# A minibinder for the ATP-dependent DNA helicase of Cuscuta europaea

Target sequence: MPVVEHIDDERVVDALAREEIQYDKEELSSQLMQLLPSLTTEQKEIYDCVINAISTDQGGVYFVHGFGGSGKTFLWNTLAASVRSRGEVLVNVASSGIASLLLPGGRTSHSRFSIPLSIAENSTCNIKRGSPKSRLLIATKLIIWDEAPMTHKYCFEALDKTLRDICSYVNPKNEELPFGGKIVVL

Starting binder: MRKLTEEEKEKRRKKLEKFKKRMLEKLFEEPEVFESEDEVILFAKAKTFSEFDVLLKVYNEVMKQ

Backbone model:
Amino acid sequence: MPVVEHIDDERVVDALAREEIQYDKEELSSQLMQLLPSLTTEQKEIYDCVINAISTDQGGVYFVHGFGGSGKTFLWNTLAASVRSRGEVLVNVASSGIASLLLPGGRTSHSRFSIPLSIAENSTCNIKRGSPKSRLLIATKLIIWDEAPMTHKYCFEALDKTLRDICSYVNPKNEELPFGGKIVVL
Amino acid sequence: MRKLTEEEKEKRRKKLEKFKKRMLEKLFEEPEVFESEDEVILFAKAKTFSEFDVLLKVYNEVMKQ
Repeated sequence: MPVVEHIDDERVVDALAREEIQYDKEELSSQLMQLLPSLTTEQKEIYDCVINAISTDQGGVYFVHGFGGSGKTFLWNTLAASVRSRGEVLVNVASSGIASLLLPGGRTSHSRFSIPLSIAENSTCNIKRGSPKSRLLIATKLIIWDEAPMTHKYCFEALDKTLRDICSYVNPKNEELPFGGKIVVL
Repeated sequence: MRKLTEEEKEKRRKKLEKFKKRMLEKLFEEPEVFESEDEVILFAKAKTFSEFDVLLKVYNEVMKQ
């Protein structure tokens, strides 16, 4: 029994990451099969591009902006179902509290990334190396950031610097990649 | 959900054409624009943070007025 208790302790330390993979994979896979046929040809192209980037571990920053309707939200939900059904970690944020409530498992960007309230050019996120948030971000395969154009540039810079620092401990090359090599869709 | 009038669609298309032109001038890669009956989706990829910063600046200057 002691070995099992040690395993449980380690999983408690990584609680944030475990929370993001606890989804019912079969239910999400079924939901995905319902969502995929409803994507337009153009939405499917964007979906395929992002999913391919995740599968090949090719970092990148993808800007997606909708001018009306719920097409962007539908695309986000489809991406989330896809990533989570594979047991992978998705970080789903929005710039405002109201928008974050519309995202499955969503949080505000400031809360999730610990962005300083008094943001400045040289600011970084308040995330300590080895912390639960740091481990969550290292494990993350996709970051979806809704309402990103409404966010101050320094917030993106703070996250970029923080992710480069955190992810460089996993692979030094990540220090030279935007957002530490994470795939970010905004 | 309200459908866009033809006048509203044309105004959005003109803004998007201006956005695409500015992006080509700065990044040499044209963003993709997808238009359906009820929405328009702009899709662009940035390979560096500097490209992302330019993309956001152009978007805010052209699309938000």

All structures and binding effects here were computed rather than measured, and may be mistaken.

## The binder's strands and second helix

Mutant 1 combined p.Phe34Leu and p.Ala46Val. Binder Phe34 had packed against target Glu42 and Ile46, while Ala46 shared a backbone hydrogen bond with target Val61. With these swaps, the binder was predicted to bind more tightly, and the mutant became the parent. Leu34 kept both contacts, and Val46 added packing on Val61. That extra nonpolar contact may have helped, though neither swap was tried alone.

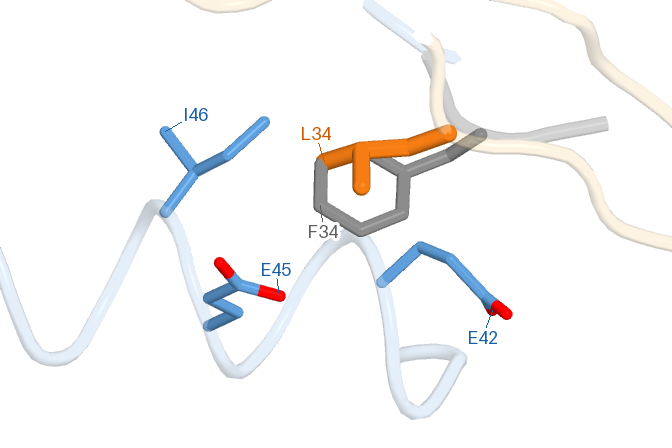
p.Phe34Leu beside target Glu42, Glu45 and Ile46, with the old side chain gray, the new one orange and target residues blue. In every panel, a dashed line is a polar contact in that particular model; a bond that most other predictions lack is treated as absent in the text.

Mutant 2 carried p.Lys47Gln and p.Leu55Val. Binder Lys47 had grazed target Pro178, and Leu55 had rested on target Phe63. The model returned greatly impaired binding, so the parent stayed. No reliable bound arrangement emerged; perhaps valine was too short to reach Phe63.

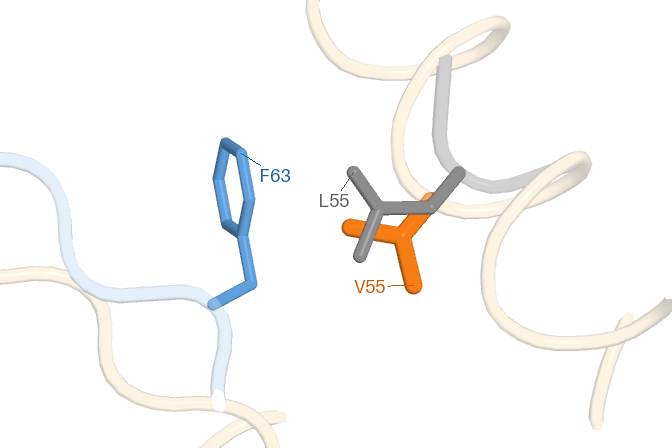
p.Leu55Val beside target Phe63.

Mutant 3 made the single swap p.Phe52Ile, at a ring that had packed against target Phe156 and Leu186. The predicted hold on the target loosened drastically. The binder could not be placed with confidence, suggesting that this hydrophobic patch needed a broad ring that isoleucine could not replace.

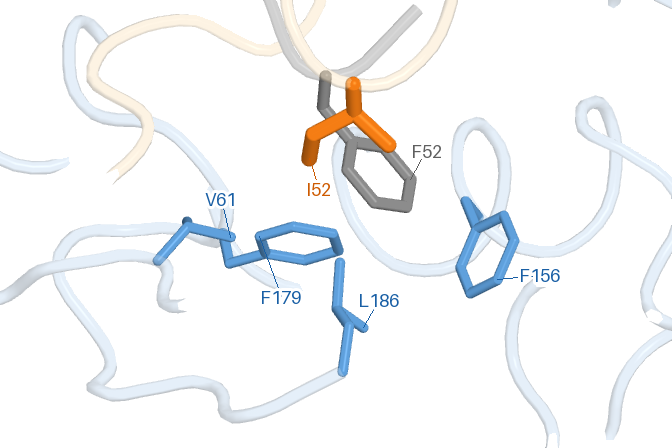
p.Phe52Ile among target Val61, Phe156, Phe179 and Leu186.

Mutant 4 paired p.Glu35Asn with p.Glu39Thr. Binder Glu35 had only brushed target Glu42, whereas Glu39 had packed against and hydrogen-bonded to target Gln43. The computed verdict was impairment. Asn35 remained peripheral, and Thr39 touched target Ser70 instead of Gln43, so the lost hydrogen bond was a plausible cost.

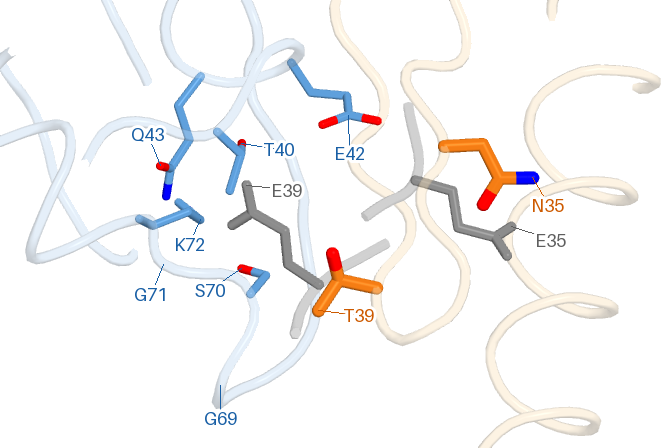
p.Glu39Thr and p.Glu35Asn near target Glu42, Gln43 and Ser70.

Mutant 5 carried p.Leu56Tyr and p.Tyr59Asn. Binder Leu56 had contacted target Phe156, and Tyr59 had lain against target His65 and Pro149. With these swaps, the modelled binder appeared to bind far less tightly. No dependable complex was found. Crowding at 56 or the missing ring at 59 could have been responsible.

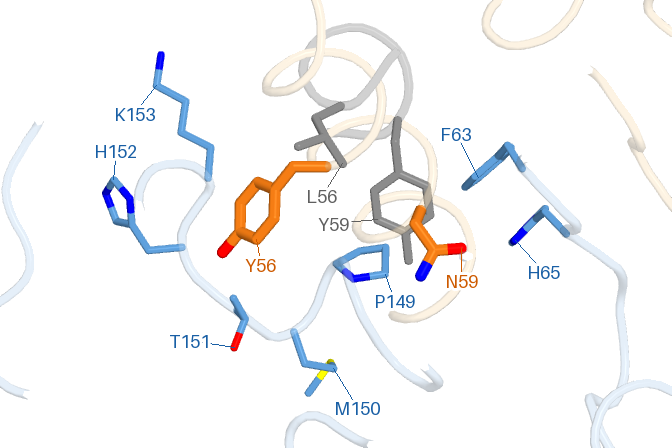
p.Leu56Tyr and p.Tyr59Asn near target Phe63, His65, Pro149 and Lys153.

Mutant 6 combined p.Leu34Phe and p.Phe43Leu. Binder Leu34 had touched target Glu42 and Ile46, and Phe43 had spanned target Ile46, Cys49, Tyr62 and Val64. Model output indicated impaired binding. Leu43 no longer reached Val64, and the restored Phe34 exchanged Ile46 for Glu45. Both changes probably thinned the hydrophobic packing.

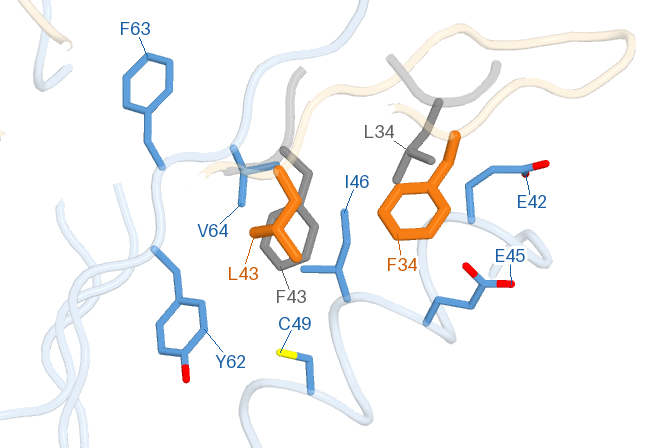
p.Phe43Leu and p.Leu34Phe around target Glu45, Ile46, Cys49, Tyr62 and Val64.

Mutant 7 joined p.Glu35His to p.Phe49Val. Binder Glu35 had skimmed target Glu42, while Phe49 had covered target Phe156, Glu157, Asp160 and Phe179. The predicted hold loosened. His35 made little contact, Val49 lost Phe156, and binder Glu39 let go of target Gln43. Losing the ring-to-ring contact may have mattered.

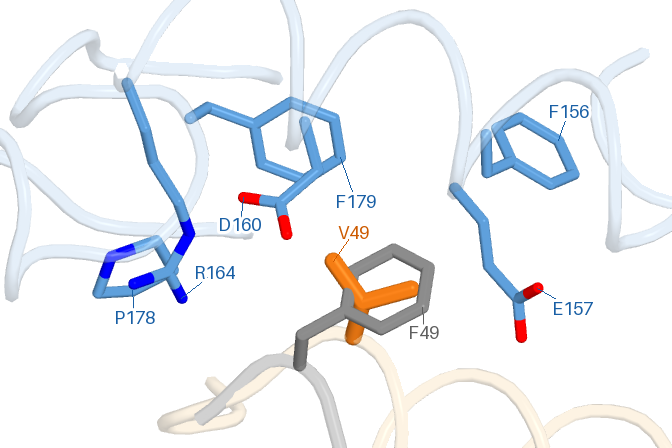
p.Phe49Val near target Phe156, Glu157, Asp160 and Phe179.

Mutant 8 carried p.Glu35Ala and p.Leu55Phe, at the binder residues that had grazed target Glu42 and packed on target Phe63, respectively. The verdict for predicted binding was impairment. Ala35 and Phe55 kept those contacts, but binder Phe19 left Phe63 and Glu39 left Gln43. The larger ring may have displaced its neighbors, although every mutant altering Glu35 had also lost the Gln43 bond.

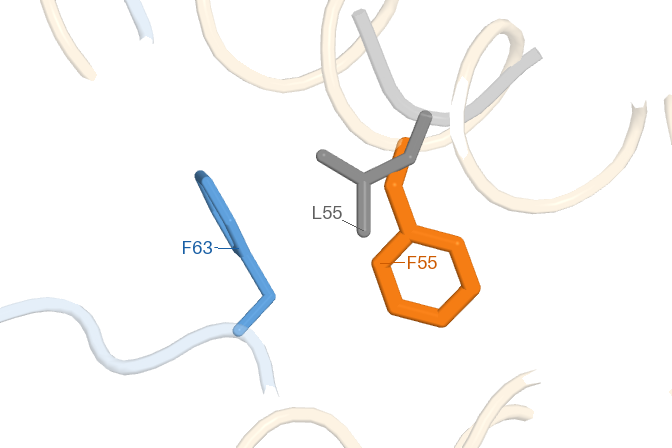
p.Leu55Phe beside target Phe63.

## Around target Phe67 and Val61

Mutant 9 introduced p.Arg12Tyr alone, in the binder's first helix, where arginine had leaned on target Phe67. With this swap, the binder was predicted to bind far more tightly, and the mutant became the parent. Tyr12 still met Phe67, while binder Asp38 gained a backbone hydrogen bond to target Gly69 and Glu39 reached target Gly68. An aromatic partner probably suited Phe67 and settled the adjoining loop.

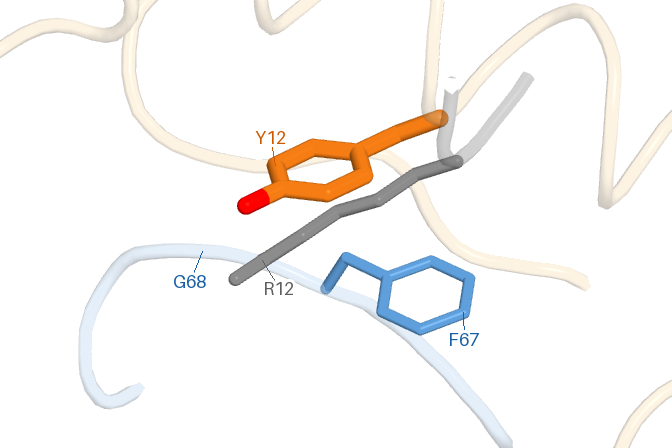
p.Arg12Tyr beside target Phe67 and Gly68.

Mutant 10 combined p.Val46Leu and p.Phe49Ile. Binder Val46 had bonded to and packed on target Val61, and Phe49 had covered target Phe156, Glu157, Asp160 and Phe179. The model gave severely impaired binding. Leu46 kept its contacts, but Ile49 gave up Phe156 and Glu157 and picked up Pro178. Like valine before it, isoleucine seemed a poor substitute for the ring.

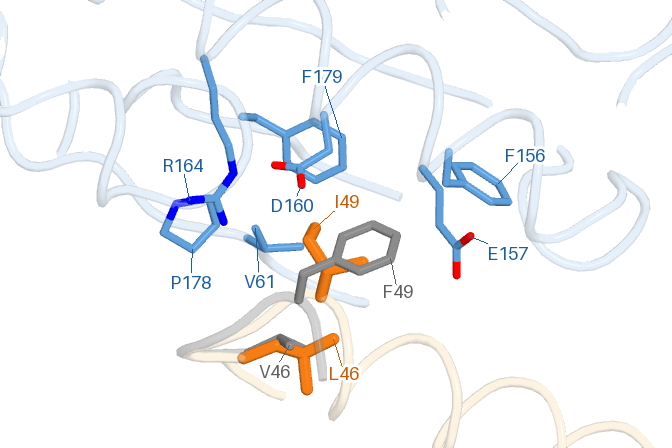
p.Phe49Ile and p.Val46Leu near target Val61, Phe156, Pro178 and Phe179.

Mutant 11 paired p.Tyr12Gln with p.Val46Leu, whose old side chains had packed on target Phe67 and Val61, respectively. The computed hold loosened sharply. Both new residues kept those partners, but binder Asp38 and Val40 lost their backbone hydrogen bonds to target Gly69 and Phe67. This fitted the idea that Tyr12 supported the strand pairing, though Leu46 may have contributed.

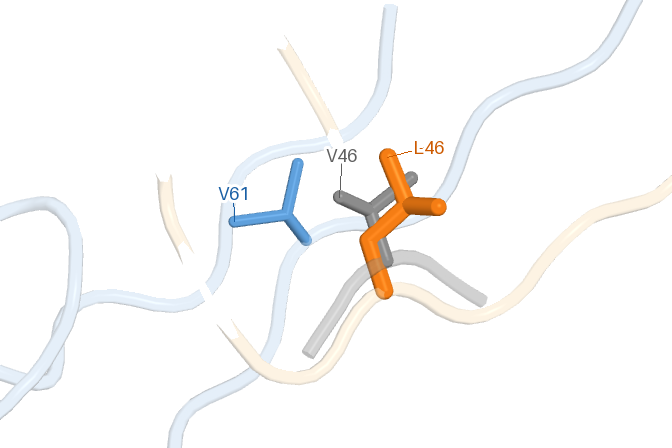
p.Val46Leu beside target Val61.

## The edge near target Glu45 and Gly69

Mutant 12 carried p.Glu32Lys and p.Asp38Tyr. Binder Glu32 had sat near the like-charged target Glu45, and Asp38 had bonded through its backbone to target Gly69. The predicted verdict was improvement, making this the parent. Lys32 formed a salt bridge with Glu45, and Tyr38 kept the backbone bond. Turning repulsion into attraction was the likelier explanation, but it was not isolated.

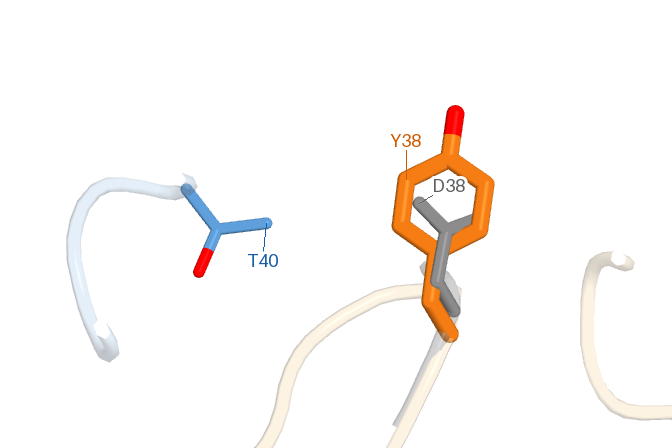
p.Asp38Tyr near target Thr40.

## Around target Phe63 and His65

Mutant 13 combined p.Tyr59Met and p.Met63Glu. Binder Tyr59 had packed on target His65 and Pro149, and Met63 on target Phe67. With these swaps, the modelled binder appeared to bind much less tightly. Met59 traded His65 for Phe63, Glu63 moved to His65, and binder Phe49 slipped off target Phe156 and Glu157. Removing a ring and adding a charge may have unseated the helix.

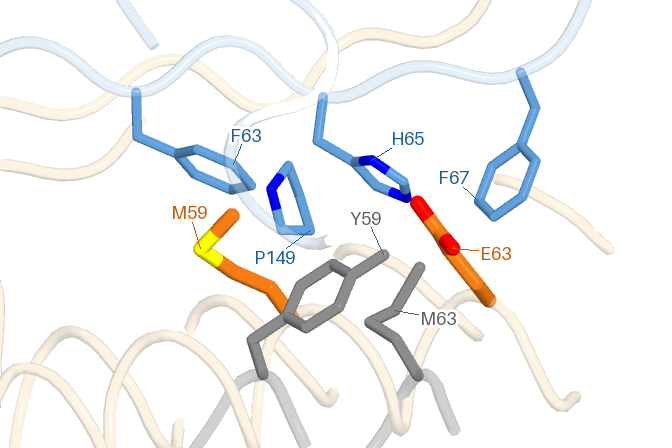
p.Tyr59Met and p.Met63Glu near target Phe63, His65, Phe67 and Pro149.

Mutant 14 carried p.Val46Asp and p.Tyr59Met. Binder Val46 had rested on target Val61, and Tyr59 on target His65 and Pro149. Model output showed greatly impaired binding. Asp46 kept the backbone bond but lost the packing, and Met59 again left His65 for Phe63. A carboxylate probably suited nonpolar Val61 poorly, and the missing ring may have added to the cost.

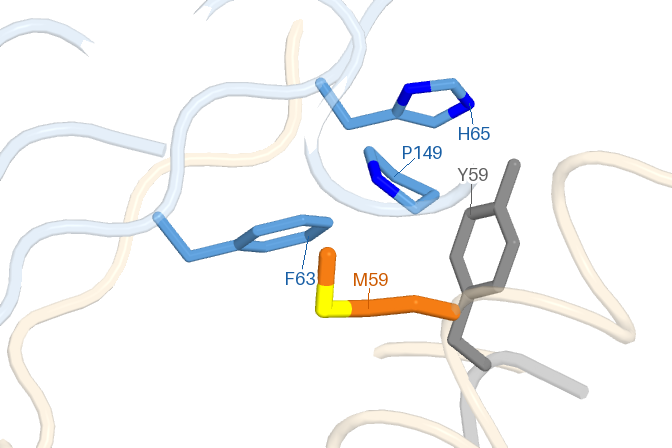
p.Tyr59Met near target Phe63, His65 and Pro149.

Mutant 15 paired p.Leu42Phe with p.Asp53Leu. Binder Leu42 had packed on target Phe63 and shared a backbone hydrogen bond with His65. Asp53 had formed a salt bridge with target Lys153 but lay close to Glu157, another acid. The predicted hold tightened, and the mutant was carried forward. Phe42 kept both contacts, Leu53 packed on Glu157, and binder Tyr59 gained Phe63 packing and a hydrogen bond to His65. Fuller aromatic packing and relief of repulsion may have outweighed the lost salt bridge.

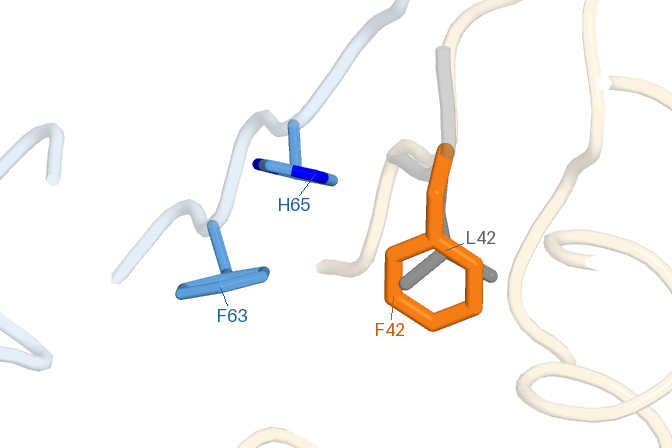
p.Leu42Phe beside target Phe63 and His65.

## What the target wants

Mutant 15 was the best design overall, predicted to bind far better than the start. It retained p.Arg12Tyr, p.Glu32Lys, p.Phe34Leu, p.Asp38Tyr, p.Leu42Phe, p.Ala46Val and p.Asp53Leu.

Final binder: MRKLTEEEKEKYRKKLEKFKKRMLEKLFEEPKVLESEYEVIFFAKVKTFSEFLVLLKVYNEVMKQ

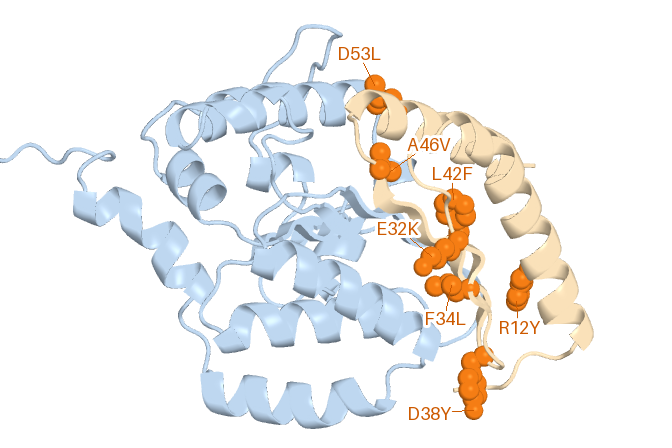
The whole final complex, with the target pale blue, the binder pale orange and side chains that differ from the start as orange spheres.

The predictions favored a binder strand, residues 40 to 46, paired backbone to backbone with target Val61 through Phe67 and flanked by hydrophobic side chains. The clearest preferences, each from a single swap, were for binder Tyr12 against target Phe67 and binder Phe52 against target Phe156 and Leu186.

Paired swaps suggested keeping rings at binder 43, 49 and 59, facing target Val64, Phe156 and His65, respectively. They also favored binder Phe42 and Leu55 on target Phe63, a compact Val46 on target Val61, and Leu34 on target Ile46. Among polar contacts, they supported binder Lys32 opposite target Glu45 and binder Glu39 bonded to target Gln43.

The predictions argued against replacing those rings with aliphatic or small polar side chains, against leucine or aspartate at binder 46, and, more tentatively, against acids facing target Glu45 or Glu157.